The starting design was a nanobody (VHH) modelled against Rpo5, a subunit of archaeal DNA-directed RNA polymerase, and it met the target with all three CDRs and part of its framework.

Target sequence: MDVRDHRAVPEHRKMDEEEVEDLLEKFDAGKDDLPKIERTDAALKQMDAEEGDVIEIVRDSPTAGKTNYYRVVVDK

Starting design: QVQLQESGGGLVQPGGSLRLSCAASGSTSGIDYMGWYRQAPGKQRELVAAILGERVKMYADSVKGRFTISRDNAKNTVYLQMNSLKPEDTAVYYCTADDLKTYTEYWGQGTQVTVSS

This is the structural model for those sequences.
Amino acid sequence: MDVRDHRAVPEHRKMDEEEVEDLLEKFDAGKDDLPKIERTDAALKQMDAEEGDVIEIVRDSPTAGKTNYYRVVVDK
Amino acid sequence: QVQLQESGGGLVQPGGSLRLSCAASGSTSGIDYMGWYRQAPGKQRELVAAILGERVKMYADSVKGRFTISRDNAKNTVYLQMNSLKPEDTAVYYCTADDLKTYTEYWGQGTQVTVSS
Repeated sequence: MDVRDHRAVPEHRKMDEEEVEDLLEKFDAGKDDLPKIERTDAALKQMDAEEGDVIEIVRDSPTAGKTNYYRVVVDK
Repeated sequence: QVQLQESGGGLVQPGGSLRLSCAASGSTSGIDYMGWYRQAPGKQRELVAAILGERVKMYADSVKGRFTISRDNAKNTVYLQMNSLKPEDTAVYYCTADDLKTYTEYWGQGTQVTVSS
């Protein structure tokens, strides 16, 4: 049994341009510093993701509460 | 599977310093998020600090300027340098790691940090 089958896929949201600018400034980072997610990833099926989009991922852990992650969409 | 092993906890006076370490072993290739949470008795576990990817660092407001998260060159070990410790920093500190390919989170067993005069 795949462990992933017992876990909810976290909420994925495409960030708008202003949100991305604020995020990268806050972290003093570029998009290339973020972990990657492939455009064809199943978690992105319901949105029109394009290369270079930044995705906010909210994991709601019963143990830890909300955890926010950020990934950049790539074509591979 | 990923296993996390914390170390470095202990008893320290207010104003003192501790350095926590967390070593990850096992199938670590998908781990793009590592960090530290803490839990005081009767309270919810809360984020202290995390590293996303190689250099994006996040801190709780209560520890900014006092705590520094860093990683080993090998990427399998993260550290939490805790300076200017206060009694309210007393908690069990848990290492966590997330595999962003499989959406799996891993937790260590925790290490006790006690700040008391």

Residues are numbered sequentially along each chain, not by an antibody scheme. Every structure and every effect on binding described here came from computational prediction, and none was measured.

In CDR1, D32 touched the target's P35, and Y33 lay against the target's strand residues T67 and Y69. In CDR2, L52, V56 and M58 covered a hydrophobic patch made of the target's F27, P35, Y69 and Y70, while R55 paired with the target's helical D33. CDR3 ran across the strands, with D98, L100, Y103 and E105 reaching the target's P10, H12, R59, S61, Y69 and R71. Framework residues Y37, R45 and W107 sat against the target loop carrying T63 and A64.

Each step made replacements in the parent sequence, meaning the best binder so far, and only an improvement was carried forward.

With D98G, the binder was predicted to hold the target far less firmly. In CDR3, D98 had formed a salt bridge with the target's R59 and had both hydrogen-bonded to and rested against its Y69. The variant had no reliable pose. Glycine offers neither charge nor a side chain, so the loss of those polar links was a likely cause.

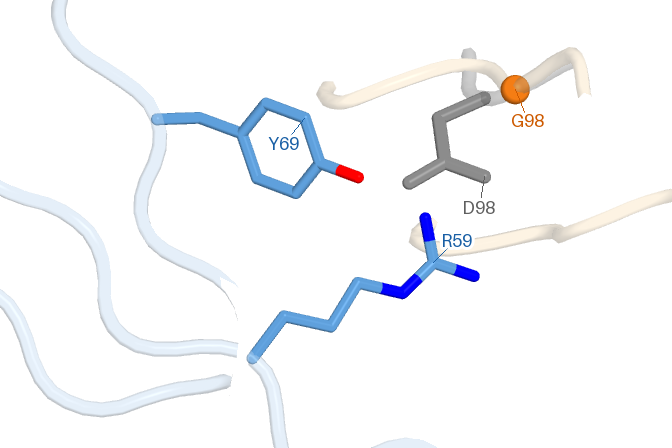
D98G beside the target's R59 and Y69, with the old side chain in gray, the new one in orange and target residues in blue. These views use one predicted model apiece and draw its polar contacts as dashes; some don't hold up in repeat predictions, and the text doesn't count them.

The way I see it, L52F+D99G was a predicted loss for binding. L52 in CDR2 had nestled against the target's P35, Y69 and Y70, whereas D99 in CDR3 only grazed its R59. The variant could not be placed with confidence. A phenyl ring may have crowded the patch, or glycine may have loosened CDR3, and this step could not separate the two.

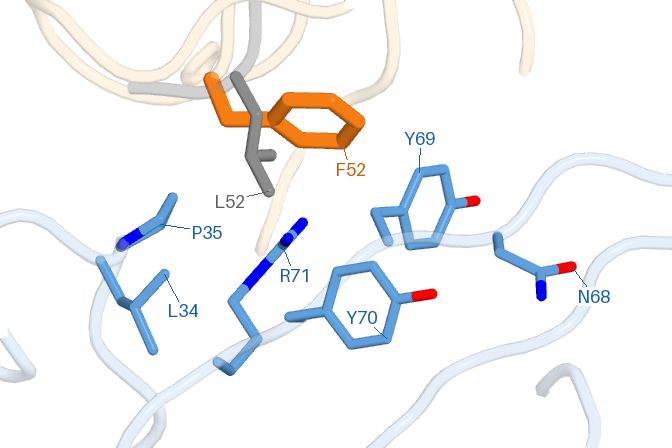
L52F among the target's L34, P35, Y69 and Y70.

Computed against the parent sequence, Y103W came out positive for binding and was kept. The CDR3 tyrosine had leaned on the target's P10 and H12. Tryptophan kept P10 and the backbone hydrogen bond to the target's R59, left H12, and packed against I57, R59 and Y69. The binder's E105 also settled against R59. The larger indole probably spanned the gap between the target's loop and strands more fully.

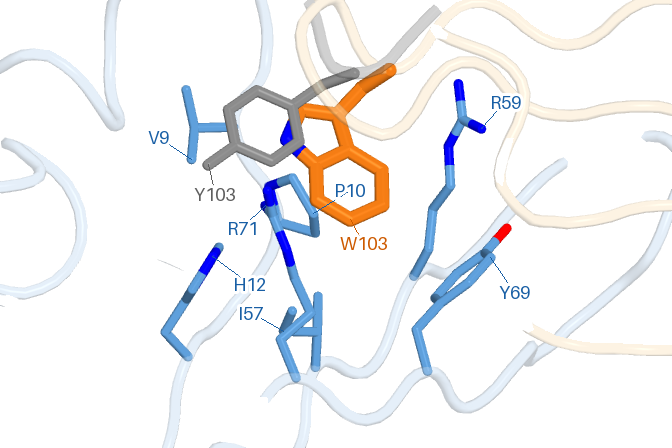
Y103W with the target's P10, H12, I57, R59 and Y69.

With V56L, the binder was expected to hold the target less firmly. V56 in CDR2 had touched the target's F27 and D33; leucine kept D33 and reached L34 but left F27. In this model, giving up the aromatic partner seemed to cost more than the added reach returned.

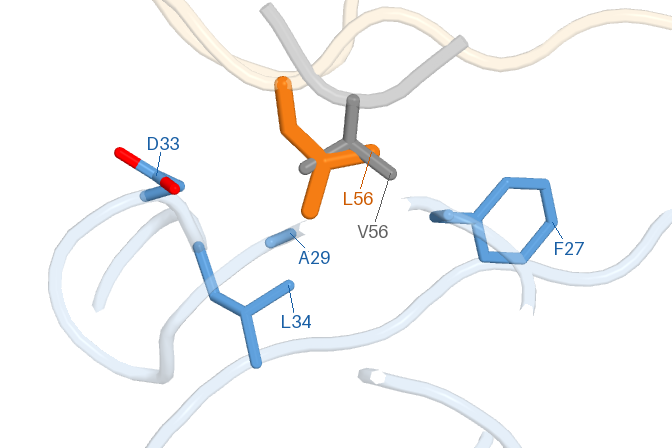
V56L near the target's F27, D33 and L34.

As I read the prediction, W103F was a large loss for binding. Phenylalanine lay on the target's V9, P10 and H12, without the tryptophan's contacts to I57, R59 and Y69 or its backbone hydrogen bond. The binder's L100 also came off the target's P35. Aromatic character alone was apparently not enough to hold CDR3 against the strands.

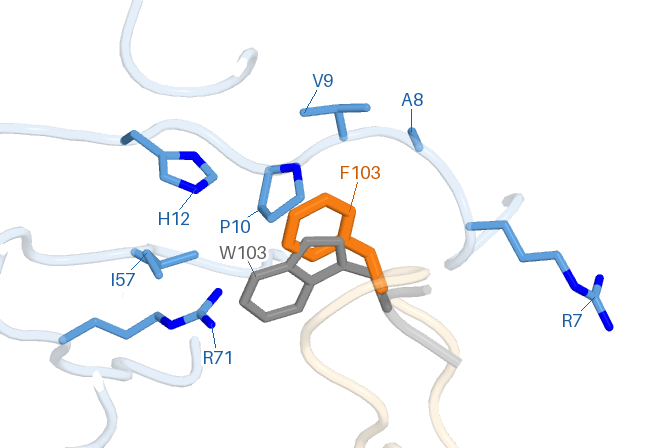
W103F with the target's V9, P10, H12 and I57.

Set against the parent sequence, D32E had a positive computed effect on binding and joined Y103W in the design. This CDR1 residue touched the target's P35 both before and after. Glutamate carries the same charge on a longer arm, which might sit more comfortably beside a proline, but the contacts did not explain the gain.

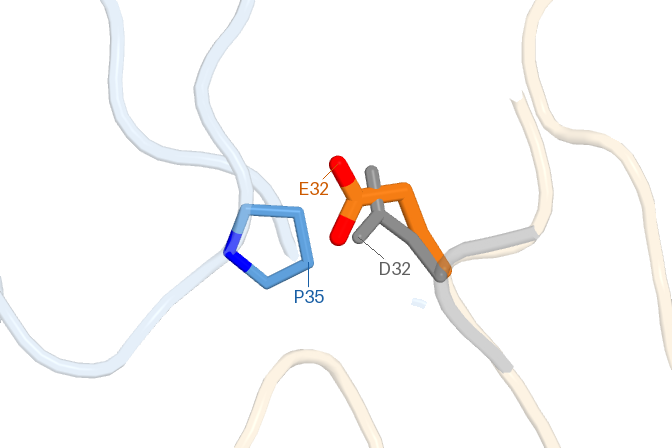
D32E next to the target's P35.

With V56I+L100I, the binder's predicted grip on the target was much weaker. I56 kept the target's F27 and traded D33 for L34. In CDR3, I100 still lay against the target's Y69 and R71 but lacked leucine's backbone hydrogen bond to R71, and the binder's E105 lost a salt bridge with the target's R59. Branching close to the backbone may have shifted CDR3, though neither replacement was isolated.

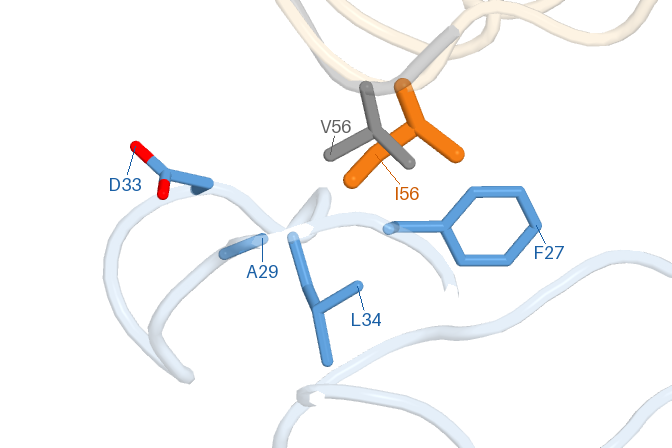
V56I near the target's F27, D33 and L34.

To my eye, E32G+L52I was a large predicted loss for binding. Both original residues had rested on the target's P35, with L52 also touching its Y70, and no dependable pose emerged for the variant. Removing one side chain and reshaping the other may have left P35 poorly covered, but their shares of the loss were unknown.

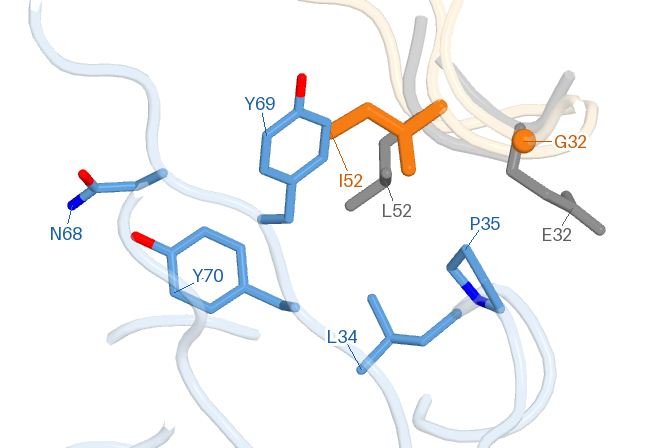
L52I and E32G around the target's P35, Y69 and Y70.

Computed against the parent sequence, Y33F+R55T was negative for binding. F33 preserved the tyrosine's packing on the target's T67 and Y69. T55, short and uncharged, only brushed the target's D33, where arginine had made a salt bridge, and the binder's L100 lost its packing against the target's R71. The missing charge pair was the more visible suspect, although the lost hydroxyl could also have mattered.

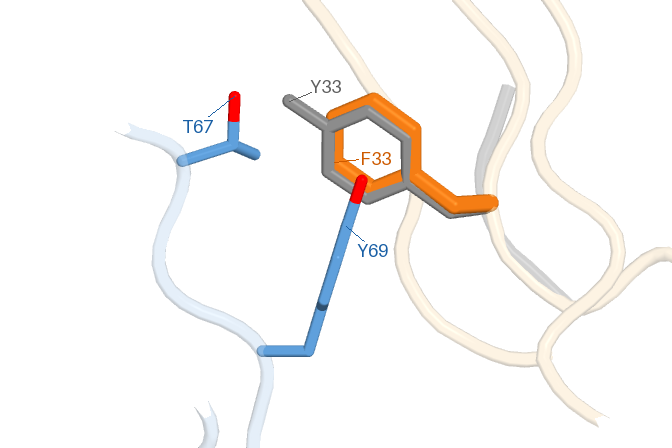
Y33F against the target's T67 and Y69.

With D98F, the modelled binder held the target far less firmly. The ring packed against the target's R59 and Y69 but could not make aspartate's hydrogen bond to Y69. The binder's W103 lost both its packing and its backbone hydrogen bond with R59, and Y33 came away from the target's T67. Taken with D98G, this suggested a site suited to a small polar acid, with bulk disturbing its neighbours.

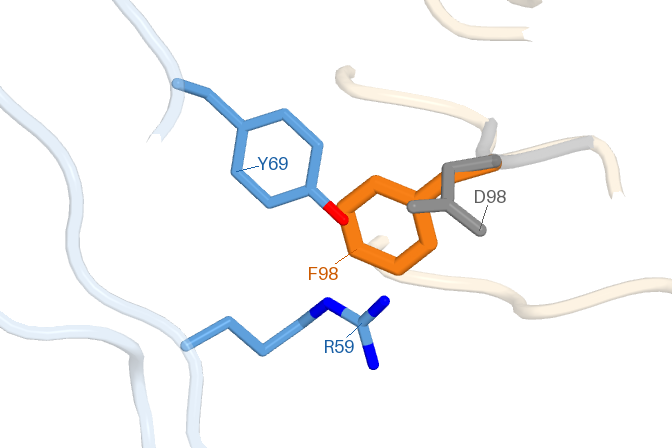
D98F beside the target's R59 and Y69.

The way I see it, the reversion W103Y was a predicted loss for binding. Tyrosine lay on the target's V9, P10 and H12 and made a hydrogen bond to its R71. That bond apparently did not make up for the tryptophan's packing on I57, R59 and Y69 and its backbone link to R59.

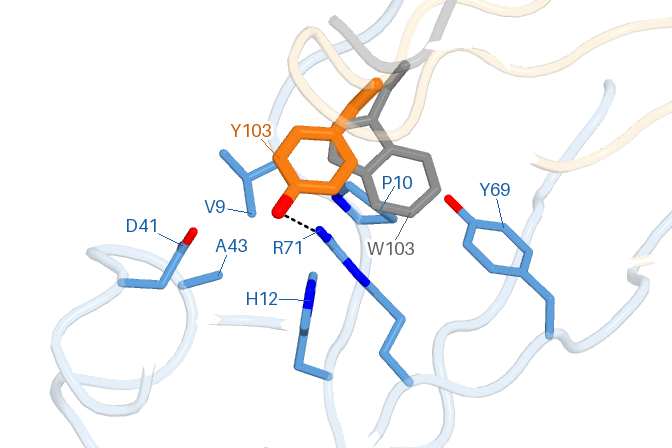
W103Y with the target's V9, P10, H12, Y69 and R71.

Compared with the parent sequence, V56L+T104E was computed to be positive for binding, and both replacements were carried forward. This time L56 reached the target's L34 while keeping F27 and D33. E104 in CDR3 only skimmed the target's D5 and R59, much as threonine had skimmed R59, and the binder's W103 stopped packing against R59. Fuller coverage of the hydrophobic patch may have helped, as may an extra acid near the arginine. V56L alone had fared worse in an earlier parent that lacked D32E, so neither replacement could take the credit.

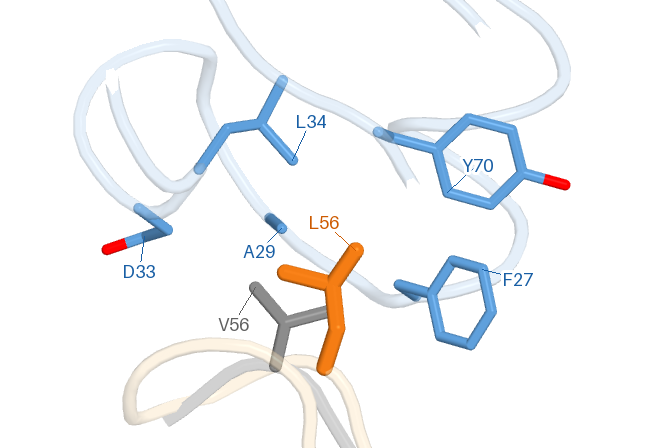
V56L among the target's F27, D33, L34 and Y70.

With R55K, the binder was predicted to hold the target about as firmly, so arginine stayed. Lysine kept the packing and salt bridge with the target's D33 and added a hydrogen bond to the backbone of its D28. Either long, positive side chain seemed able to serve this acidic spot.

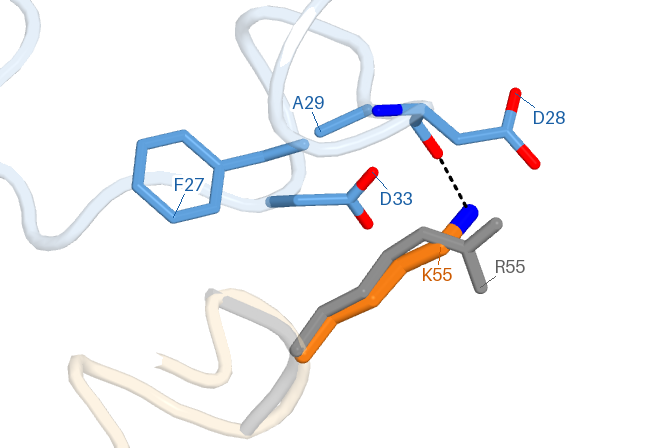
R55K with the target's F27, D28 and D33.

As I read it, K57T was a non-event for predicted binding and was not kept. Both side chains at this CDR2 position made only glancing contact with the target's F27, so there was probably little to gain or lose.

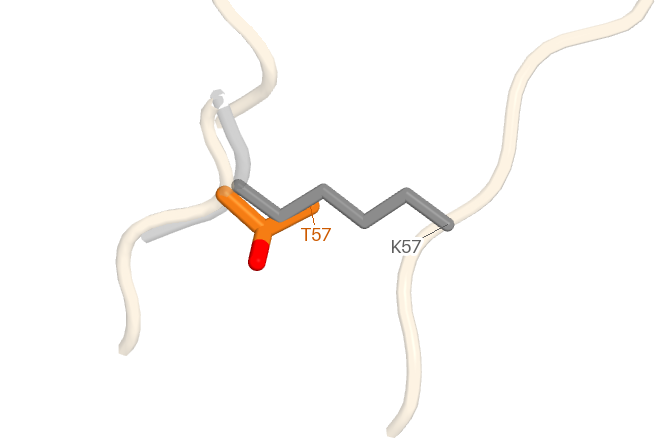
K57T, with no target residue close enough to be drawn.

Computed against the updated parent sequence, W103Y was strongly negative for binding. Tyrosine again lay on the target's V9, P10 and H12, giving up I57, Y69 and the backbone hydrogen bond to R59. The binder's D98 gained packing against R59, with no sign of a rescue. The preference for tryptophan had thus survived the changes around it.

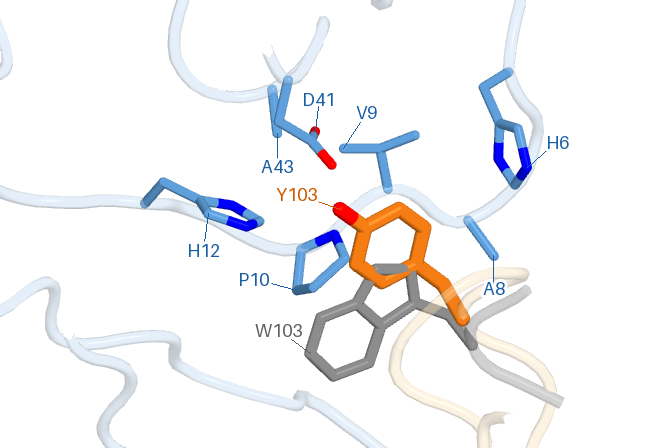
W103Y near the target's V9, P10 and H12.

With L100P, the binder was expected to hold the target much less firmly. L100 had lain against the target's Y69 and R71 and made a backbone hydrogen bond to R71, and the proline variant had no trustworthy pose. Proline restricts the backbone and has no amide hydrogen, so it plausibly disrupted the shape and bonding of this part of CDR3.

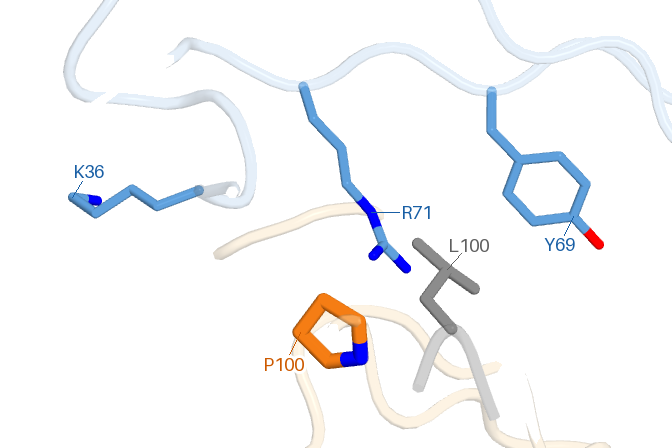
L100P near the target's K36, Y69 and R71.

In my view, Y33L+M58I was a large predicted loss for binding. Y33 had covered the target's T67 and Y69, and M58 in CDR2 had touched its F27. The variant could not be positioned reliably. Losing the flat ring, or exchanging flexible methionine for a stiffer branched residue, could each have spoiled the fit.

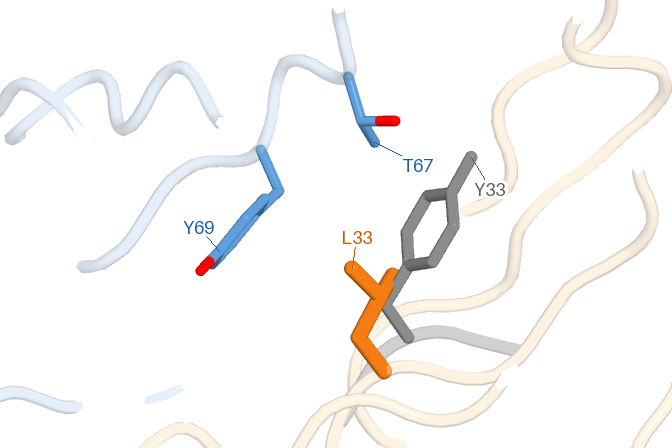
Y33L beside the target's T67 and Y69.

Against the parent sequence, the computed outcome of L52F+E105N was strongly negative for binding. L52 had sat on the target's P35, Y69 and Y70, while E105 in CDR3 had made a salt bridge with the target's R59 and a hydrogen bond to its S61. No convincing pose remained. Asparagine is shorter and cannot form that salt bridge, but L52F had now appeared in two losing pairs and was also a suspect.

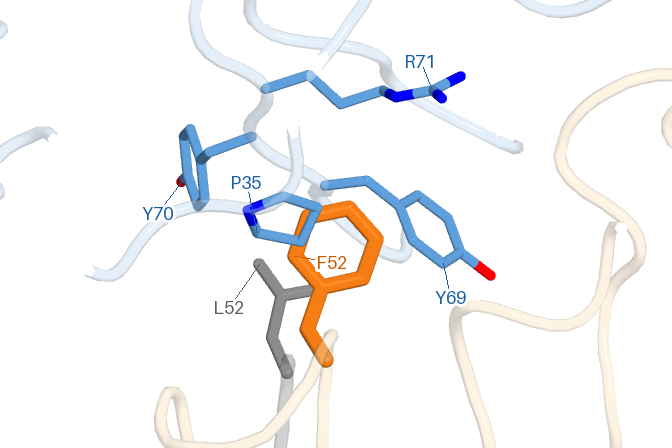
L52F among the target's P35, Y69, Y70 and R71.

With E105Y, the binder's predicted hold on the target was far weaker. Tyrosine left the target's R59 and S61 and rested on its A64 instead. The binder's Y37 gained a hydrogen bond to the backbone of A64, W107 gained one to the target's T63, and W103 regained packing on R59. These additions apparently could not replace what the glutamate had supplied at R59 and S61.

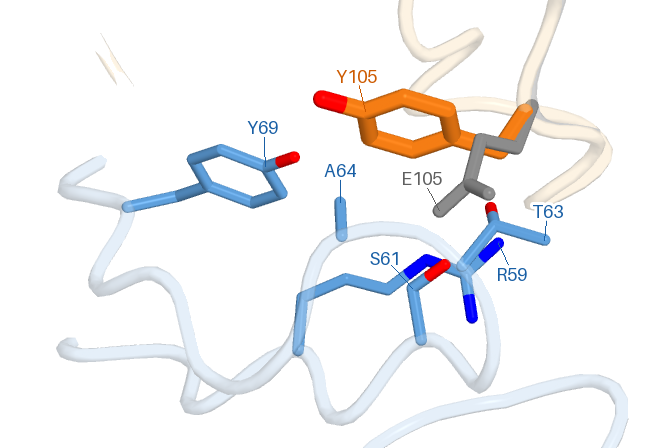
E105Y with the target's R59, S61, T63 and A64.

The best design carried D32E+V56L+Y103W+T104E. It was predicted to bind far better than the starting design, and its interface was modelled with confidence.

Final design: QVQLQESGGGLVQPGGSLRLSCAASGSTSGIEYMGWYRQAPGKQRELVAAILGERLKMYADSVKGRFTISRDNAKNTVYLQMNSLKPEDTAVYYCTADDLKTWEEYWGQGTQVTVSS

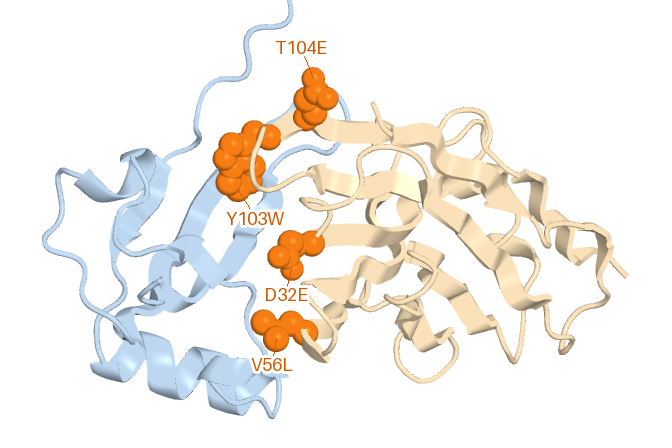
The whole final complex, with the target in pale blue, the binder in pale orange and the side chains that differ from the start as orange spheres.

The predictions favored a binder anchored through CDR3 on the target's strands. The clearest preferences were tryptophan at 103, reaching the target's P10, I57 and Y69, and acids at 98 and 105, pairing with its R59 and hydrogen-bonding to its Y69 and S61 respectively. Leucine at 100 preserved a backbone bond to the target's R71. Smaller aromatics at 103, glycine or phenylalanine at 98, proline at 100 and tyrosine at 105 were all disfavored, even where they brought new contacts.

Elsewhere, the predictions favored glutamate over aspartate at 32, and accepted either arginine or lysine at 55 opposite the target's D33. The hydrophobic patch from the target's F27 to its Y70 was best served by L52, L56 and M58, with Y33 on the neighbouring strand, although that evidence came mostly from paired replacements and L56 depended on context. The framework contacts of Y37, R45 and W107 went untested, and position 57 seemed tolerant. Above all, the predictions argued against trading the acids around the target's R59, or the backbone bonds of CDR3, for extra packing.